The target was the lactose-specific IIA component of a Bacillota phosphotransferase system.

Target sequence: MEELMLEAFKIISEAGNASASFLKAVAAAENECFEEAEVQLHTGNESLVAAHQLQTRLLQKEASGCVSEYSLIMVHAQDHLMDAILLKDMANSIIKLNRKVAALTEAVQLQN

Starting nanobody, numbered sequentially like the target: EVQLVESGGGLVQAGGSLRLSCVASGITFDNGDLAWYRQPPGNERDWVATIVSGDKFYADSVKGRFTVSRDNAKNTLYLQMNSLEPEDTATYYCWDILRDIWGQGTLVTVSS

Here is the predicted structure of the unmutated complex.
Amino acid sequence: MEELMLEAFKIISEAGNASASFLKAVAAAENECFEEAEVQLHTGNESLVAAHQLQTRLLQKEASGCVSEYSLIMVHAQDHLMDAILLKDMANSIIKLNRKVAALTEAVQLQN
Amino acid sequence: EVQLVESGGGLVQAGGSLRLSCVASGITFDNGDLAWYRQPPGNERDWVATIVSGDKFYADSVKGRFTVSRDNAKNTLYLQMNSLEPEDTATYYCWDILRDIWGQGTLVTVSS
Repeated sequence: MEELMLEAFKIISEAGNASASFLKAVAAAENECFEEAEVQLHTGNESLVAAHQLQTRLLQKEASGCVSEYSLIMVHAQDHLMDAILLKDMANSIIKLNRKVAALTEAVQLQN
Repeated sequence: EVQLVESGGGLVQAGGSLRLSCVASGITFDNGDLAWYRQPPGNERDWVATIVSGDKFYADSVKGRFTVSRDNAKNTLYLQMNSLEPEDTATYYCWDILRDIWGQGTLVTVSS
């Protein structure tokens, strides 16, 4: 198997791990488990940083004659990475919203 | 025009400190993912530090010595480098990950 395909699969794997952690963070926040949500955000961010490092190493290898043309697997890897980045941003927003709802719910209950 | 400009490099003796700055123009950093990389003479670029949604990640070789931070009001990314060693000699680059924009670099030379 070519080195390019293995590195692209590693990027896809790390991006997938990041996305899974961000979805777990959202689920935790929906249950008001905000400490767990932060743990899952951190875990997802760690996987995302690993994916970016792999991406950078692959670009540096381009000068060794590896890729001067687009390949389908590389496009697929970039799609997964962009999806994970988008999901990170949406997860942060959803978690902020859930914190506000939890705080408002508490405030209403104290008035009653 | 969109630019990242690094500054603060120079010659320093081992054990010394430097603070690098990366100022963006034409864009705002906001909550974007940002990184520092370095390229030792004759070598490939190596990852140094990344800031993702306020989370900070460091290469093992710089943990405890370097601190990444940002000031969104000044549109600036910082790298505080303490306890510098000759192995830290490199050109340091700022990277806006999502936009895929690099600065021109600032040279740090650490003498024994």

All structures and binding effects described here were model predictions, and experiments might show otherwise.

The first step changed binder serine 53 to proline, phenylalanine 57 to tyrosine and isoleucine 97 to tryptophan. In CDR2, Ser53 had hydrogen-bonded to target Asn92, and Phe57 had lain against target His42, Asn45, Glu46 and Val49. In CDR3, Ile97 had touched target His52. Predicted affinity fell sharply, and the starting design remained the incumbent. No reliable pose emerged. Proline may have distorted the loop, or tryptophan may have been too bulky.

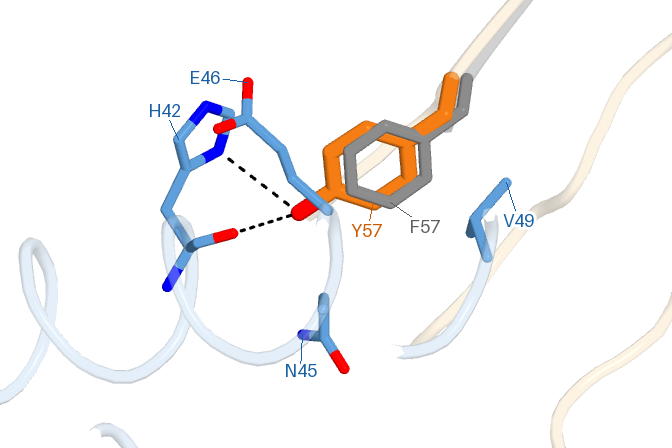
Phenylalanine 57 to tyrosine near target His42, Asn45, Glu46 and Val49, with the old side chain gray, the new one orange and target residues blue. Throughout, dashed lines are the polar contacts of just the one model drawn; some don't hold up in repeat predictions, and the text doesn't count them.

Step 2 made one substitution, isoleucine 97 to asparagine, at the contact with target His52. It was predicted to be very harmful and was dropped. The variant could not be placed with confidence. A small polar amide probably covered the histidine ring less well than a hydrocarbon side chain.

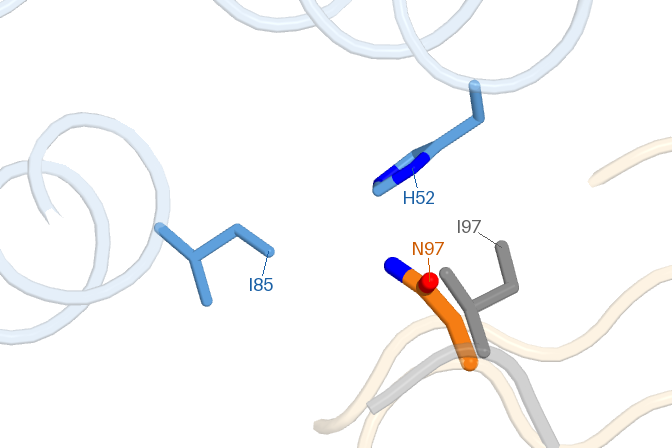
Isoleucine 97 to asparagine, overlaid on the earlier pose near target His52 and Ile85.

Step 3 combined threonine 50 to proline, serine 53 to lysine and isoleucine 97 to threonine. The original residues had contacted target Val49, Asn92 and His52, respectively. Computed binding went down steeply, leaving the incumbent in place. The pose was uncertain, but proline could have disrupted the strand leading into CDR2, and lysine would have brought positive charge close to target Lys88.

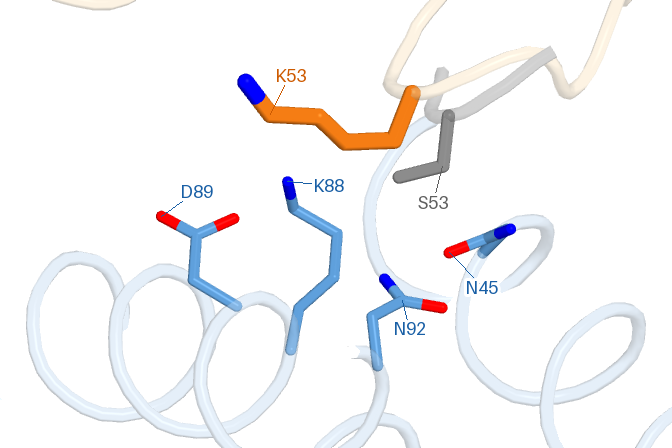
Serine 53 to lysine, overlaid on the earlier pose near target Lys88, Asp89 and Asn92.

Step 4 altered CDR2 with valine 52 to threonine, serine 53 to asparagine and aspartate 55 to tyrosine. Val52 had rested on target Asn45 and Lys88, while Ser53 had hydrogen-bonded to target Asn92 and Asp55 to target His42 and Asn45. The variant was predicted to bind far more weakly and was discarded. No dependable complex was obtained. Exchanging a compact carboxylate for a large ring may have cost both Asp55 hydrogen bonds.

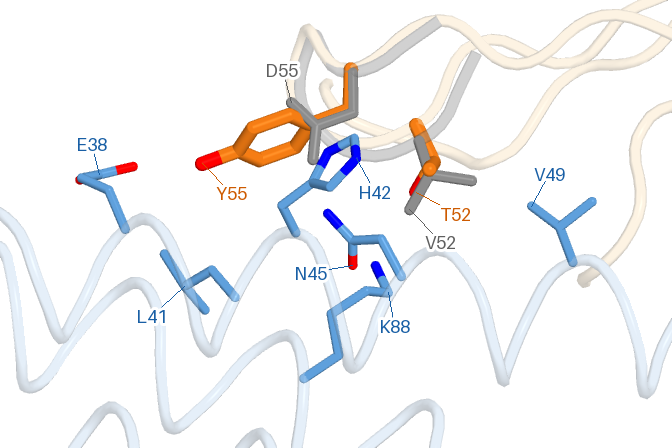
Valine 52 to threonine and aspartate 55 to tyrosine, overlaid on the earlier pose near target His42, Asn45 and Lys88.

Step 5 introduced asparagine 31 to isoleucine in CDR1, valine 52 to isoleucine in CDR2 and aspartate 100 to lysine in CDR3. Only Val52 had made steady contacts, with target Asn45 and Lys88. Predicted affinity rose, and all three substitutions entered the new incumbent. Ile31 made no lasting contact, but Ile52 additionally reached target Leu48 and Val49. Lys100 hydrogen-bonded to target Gln55 and lay against it and Leu59. Binder Trp95 left target His52, gaining a hydrogen bond to Thr56 and contact with Leu59, while binder Arg45 lost its backbone hydrogen bond to target Gln60. Fuller coverage of exposed hydrophobic residues plausibly helped, although no substitution could be credited individually.

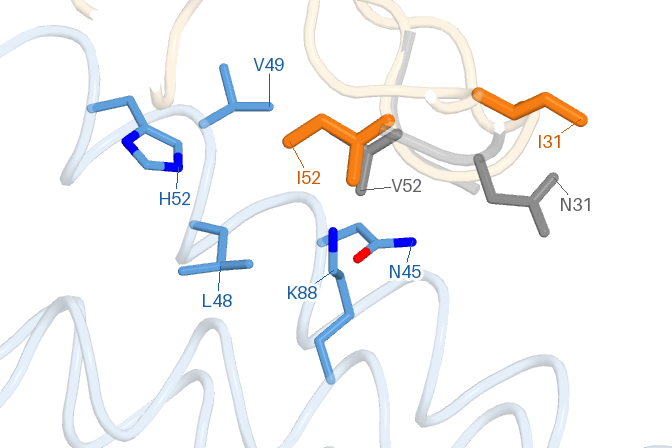
Valine 52 to isoleucine and asparagine 31 to isoleucine, with target Asn45, Leu48, Val49, His52 and Lys88.

Step 6 tested aspartate 55 to glutamate, phenylalanine 57 to asparagine and leucine 98 to valine. Asp55 and Phe57 had shared target His42 and Asn45, with the ring also covering Glu46 and Val49. Leu98, in CDR3, had touched target Ile85. The set was predicted to diminish binding greatly and was not kept. The model found no convincing pose, perhaps because asparagine could not replace the broad aromatic surface.

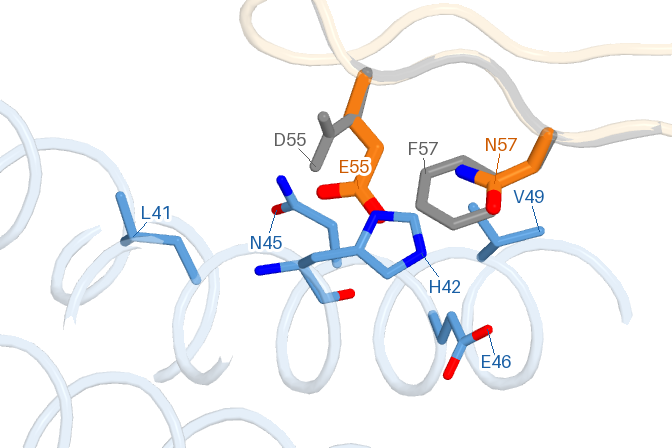
Phenylalanine 57 to asparagine and aspartate 55 to glutamate, overlaid on the earlier pose near target His42, Asn45, Glu46 and Val49.

In step 7, the substitutions were threonine 50 to valine, phenylalanine 57 to alanine and isoleucine 97 to valine. Thr50 and Phe57 had both met target Val49, and Ile97 had met target His52. A large fall in predicted affinity left the incumbent unchanged. The binder's position was unresolved. Shortening residues 57 and 97 probably removed packing surface at two sites at once.

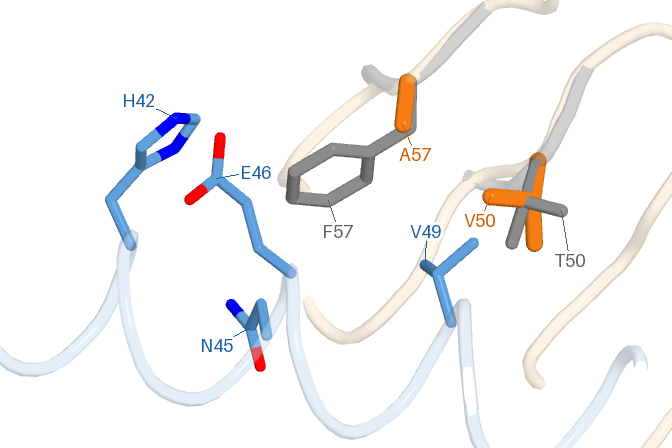
Phenylalanine 57 to alanine and threonine 50 to valine, overlaid on the earlier pose near target His42, Asn45, Glu46 and Val49.

Step 8 paired the reversion of isoleucine 52 to valine with aspartate 55 to phenylalanine and isoleucine 97 to valine. Ile52 had spanned target Asn45, Leu48, Val49 and Lys88, Asp55 had bonded to target His42 and Asn45, and Ile97 had touched target His52. Computed binding dropped markedly, and the variant was set aside. No trustworthy pose resulted. Phenylalanine could not reproduce the aspartate's hydrogen bonds, and the shorter valines may have loosened the packing.

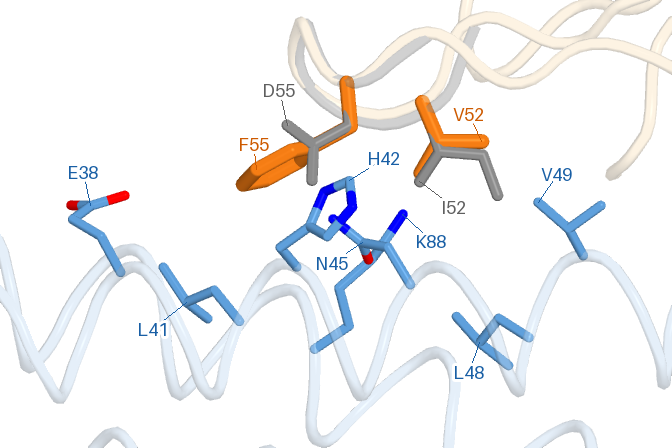
Isoleucine 52 to valine and aspartate 55 to phenylalanine, overlaid on the earlier pose near target His42, Asn45, Leu48 and Val49.

Step 9 changed only leucine 34 to methionine, at a CDR1 position with no persistent target contact. This was predicted to boost binding, and the variant became the incumbent. Met34 also stayed clear of the target. Binder Trp102 gained contact with target Gln60, while binder Lys100 stopped packing against target Gln55 but kept its hydrogen bond. These shifts did not clearly explain the gain, which may have arisen from packing within the nanobody.

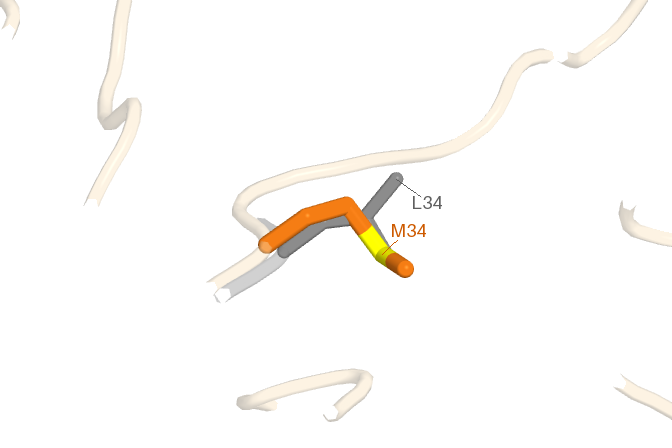
Leucine 34 to methionine, with no target residue close enough to draw.

Step 10 comprised serine 53 to glycine, leucine 98 to arginine and lysine 100 to aspartate. By then Ser53 only grazed target Asn45, Lys88 and Asn92. Leu98 had lain on target Ile85, and Lys100 had engaged target Gln55 and Leu59. The combination was predicted to be strongly harmful and was rejected. No pose was well supported. Arginine and aspartate may have been poor partners for the hydrophobic Ile85 and Leu59.

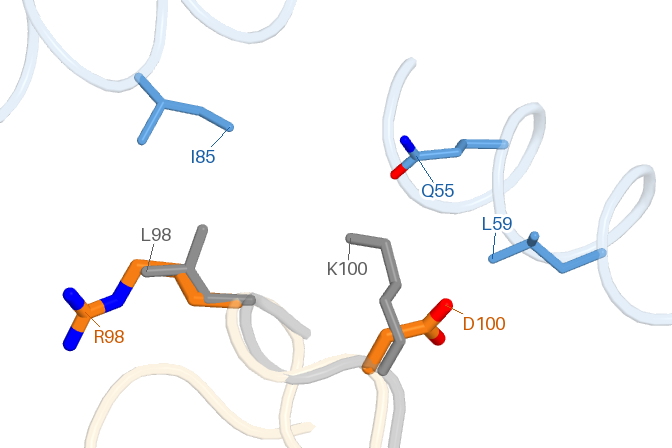
Leucine 98 to arginine and lysine 100 to aspartate, overlaid on the earlier pose near target Gln55, Leu59 and Ile85.

Step 11 took serine 53 to glycine, aspartate 55 to glutamate and lysine 100 to aspartate. Ser53 had been marginal, whereas Asp55 had hydrogen-bonded to target His42 and Asn45, and Lys100 to target Gln55. Predicted affinity was much lower, so the incumbent stood. The nanobody adopted a different pose, in which Gly53 and Glu55 made no steady contact and Asp100 hydrogen-bonded to target Asn17. Disturbing polar contacts in both loops may have destabilized the original arrangement.

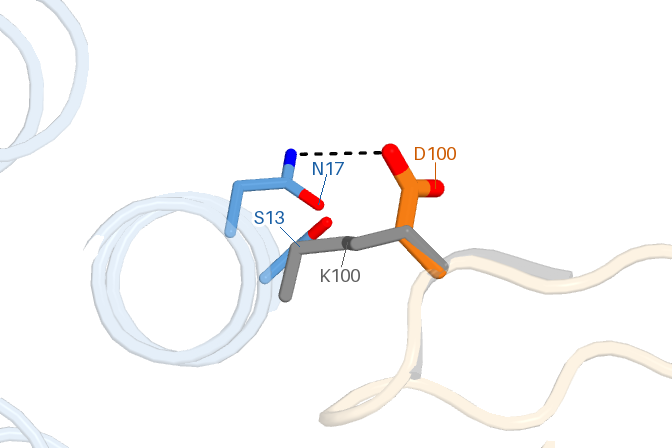
Lysine 100 to aspartate near target Ser13 and Asn17, with the old binder overlaid on the new pose.

Step 12 brought together phenylalanine 57 to tyrosine, isoleucine 97 to tyrosine and lysine 100 to leucine. Phe57 had covered target His42, Asn45, Glu46 and Val49, Ile97 had touched target His52, and Lys100 had contacted target Gln55 and Leu59. The variant was predicted to bind more tightly and replaced the incumbent. Tyr57 gave up His42 but kept the other contacts and hydrogen-bonded to the Glu46 backbone. Tyr97 lay against His52, and Leu100 retained Leu59 without the Gln55 bond.

Elsewhere, binder Asp33 gained packing and a hydrogen bond with target His52, and binder Arg45 recovered its bond to target Gln60. Binder Trp47 and Thr50 lost target Val49, and binder Leu98 lost target Ile85. The added hydrogen bonds and the pairing of two leucines may have outweighed these losses. Tyr57 had also appeared in step 1, suggesting that its companions caused that earlier predicted decline.

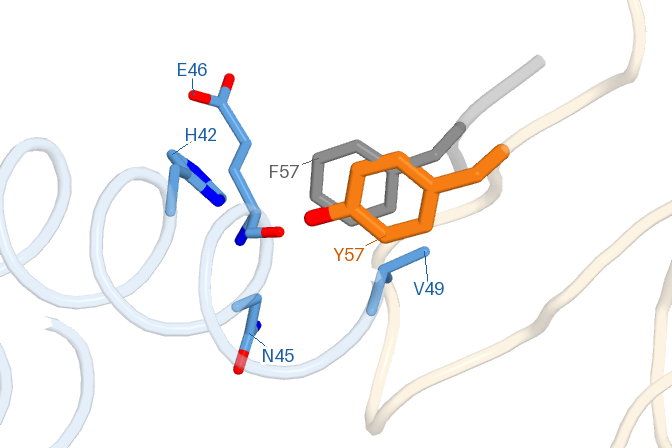
Phenylalanine 57 to tyrosine beside target His42, Asn45, Glu46 and Val49.

Step 13 involved isoleucine 52 to valine, serine 53 to asparagine and aspartate 55 to histidine. Ile52 had contacted target Asn45, Leu48, Val49 and Lys88, Ser53 had brushed target Lys88 and Asn92, and Asp55 had bonded to target His42 and Asn45. Computed binding went far down, and none was retained. Val52 lost Leu48 and Val49, His55 bonded only to Asn45, and binder Arg45 lost its bond to target Gln60. New packing of Asn53 against Asn92 apparently could not compensate.

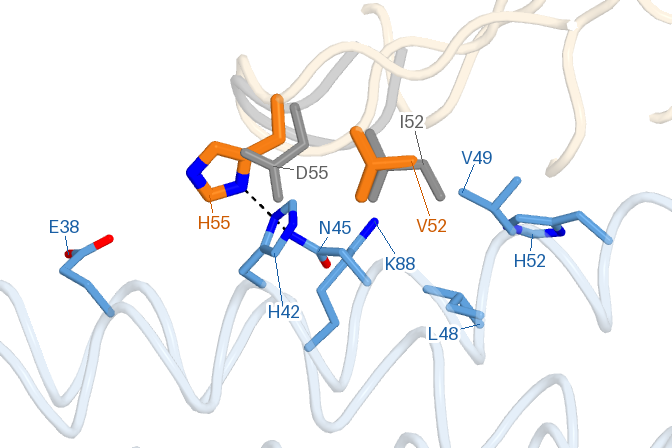
Isoleucine 52 to valine and aspartate 55 to histidine near target His42, Asn45, Leu48, Val49 and Lys88.

Step 14 applied aspartate 55 to glutamine, tyrosine 57 to lysine and leucine 98 to asparagine. Asp55 and Tyr57 had together engaged target His42, Asn45, Glu46 and Val49, while Leu98 had scarcely reached target Met82. The substitutions were predicted to diminish binding severely and were abandoned. No credible pose remained, possibly because CDR2 had lost both its carboxylate and its flat ring.

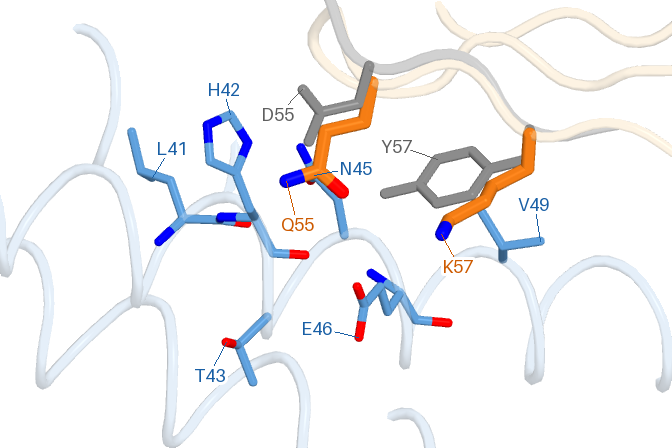
Tyrosine 57 to lysine and aspartate 55 to glutamine, overlaid on the earlier pose near target His42, Asn45, Glu46 and Val49.

Step 15 changed aspartate 33 to asparagine, tyrosine 57 to tryptophan and tyrosine 97 to lysine. Asp33, in CDR1, had formed a salt bridge with target Lys88 and, like Tyr97, contacted target His52. Tyr57 had rested on target Asn45, Glu46 and Val49. Predicted affinity fell substantially, and the incumbent was kept. The complex could not be modelled reliably. Neutral asparagine could not sustain a salt bridge, although either ring replacement might also have contributed.

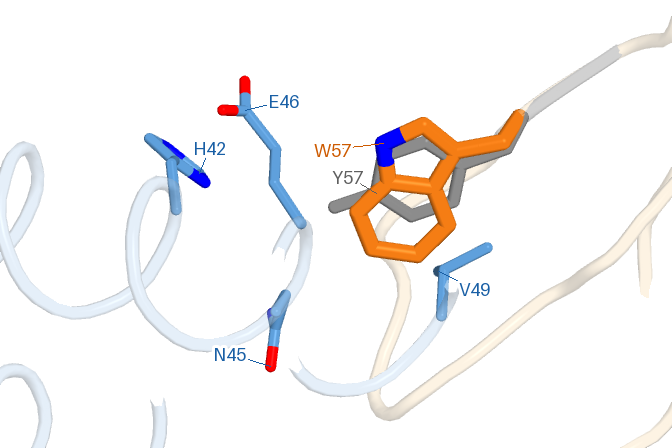
Tyrosine 57 to tryptophan, overlaid on the earlier pose near target His42, Asn45, Glu46 and Val49.

Step 16 joined tyrosine 57 to lysine, leucine 98 to threonine and leucine 100 to methionine. Tyr57 had packed against target Asn45, Glu46 and Val49, Leu98 had skimmed target Met82, and Leu100 had met target Leu59. This variant was predicted to bind much more weakly and was not carried forward. Its placement was uncertain. A flexible lysine may have been a poor substitute for the ring, even with acidic Glu46 nearby.

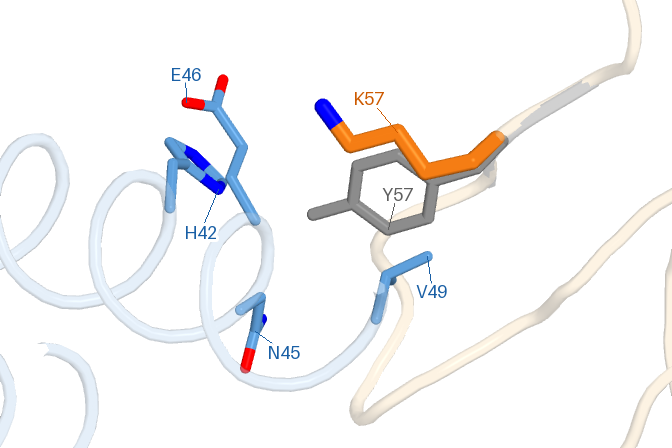
Tyrosine 57 to lysine, overlaid on the earlier pose near target Asn45, Glu46 and Val49.

Step 17 combined serine 53 to leucine, aspartate 55 to glutamate and tyrosine 97 to phenylalanine. Ser53 had lightly touched target Lys88 and Asn92, Asp55 had bonded to and packed against target His42 and Asn45, and Tyr97 had lain on target His52. The set was predicted to be highly harmful, and the incumbent remained. Leu53 contacted target Leu41, Lys88 and Asn92, Glu55 kept both hydrogen bonds, and Phe97 still met His52. Packing was lost between Glu55 and Asn45, binder Asp33 and target His52, and binder Trp95 and target Thr56. These modest changes did not account for so large an effect.

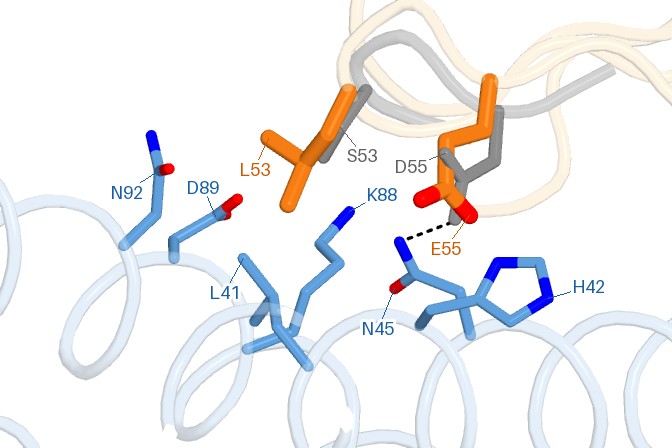
Aspartate 55 to glutamate and serine 53 to leucine near target Leu41, His42, Asn45, Lys88 and Asn92.

The best design overall came from step 12 and carried Ile31, Met34, Ile52, Tyr57, Tyr97 and Leu100. It was predicted to bind far more tightly than the starting nanobody, with moderate confidence in the modelled interface.

Final sequence: EVQLVESGGGLVQAGGSLRLSCVASGITFDIGDMAWYRQPPGNERDWVATIISGDKYYADSVKGRFTVSRDNAKNTLYLQMNSLEPEDTATYYCWDYLRLIWGQGTLVTVSS

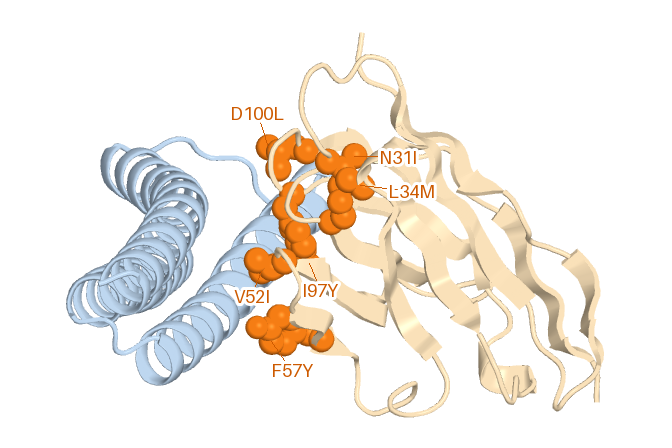
The final complex, with the target pale blue, the binder pale orange and side chains that differ from the start as orange spheres.

On this helical surface, the predictions favored short acidic side chains at binder position 33, facing target His52 and Lys88, and at 55, facing target His42 and Asn45. They favored isoleucine at 52 to reach target Leu48 and Val49, tyrosine or phenylalanine at 57 along target Asn45, Glu46 and Val49, and tyrosine or isoleucine at 97 against target His52. Binder Trp95 and Leu100 covered target Leu59, while framework Tyr37, Arg45, Trp47 and Trp102 extended the interface over target Gln53, Thr56 and Gln60. Methionine at 34 helped without steady contact.

The predictions disfavored asparagine at 97. They also went against every variant that replaced Asp33, Thr50, Ser53, Asp55 or Leu98, removed the ring at 57, or restored valine at 52 or aspartate at 100, although those substitutions were tested only in combinations and their individual costs remained unknown.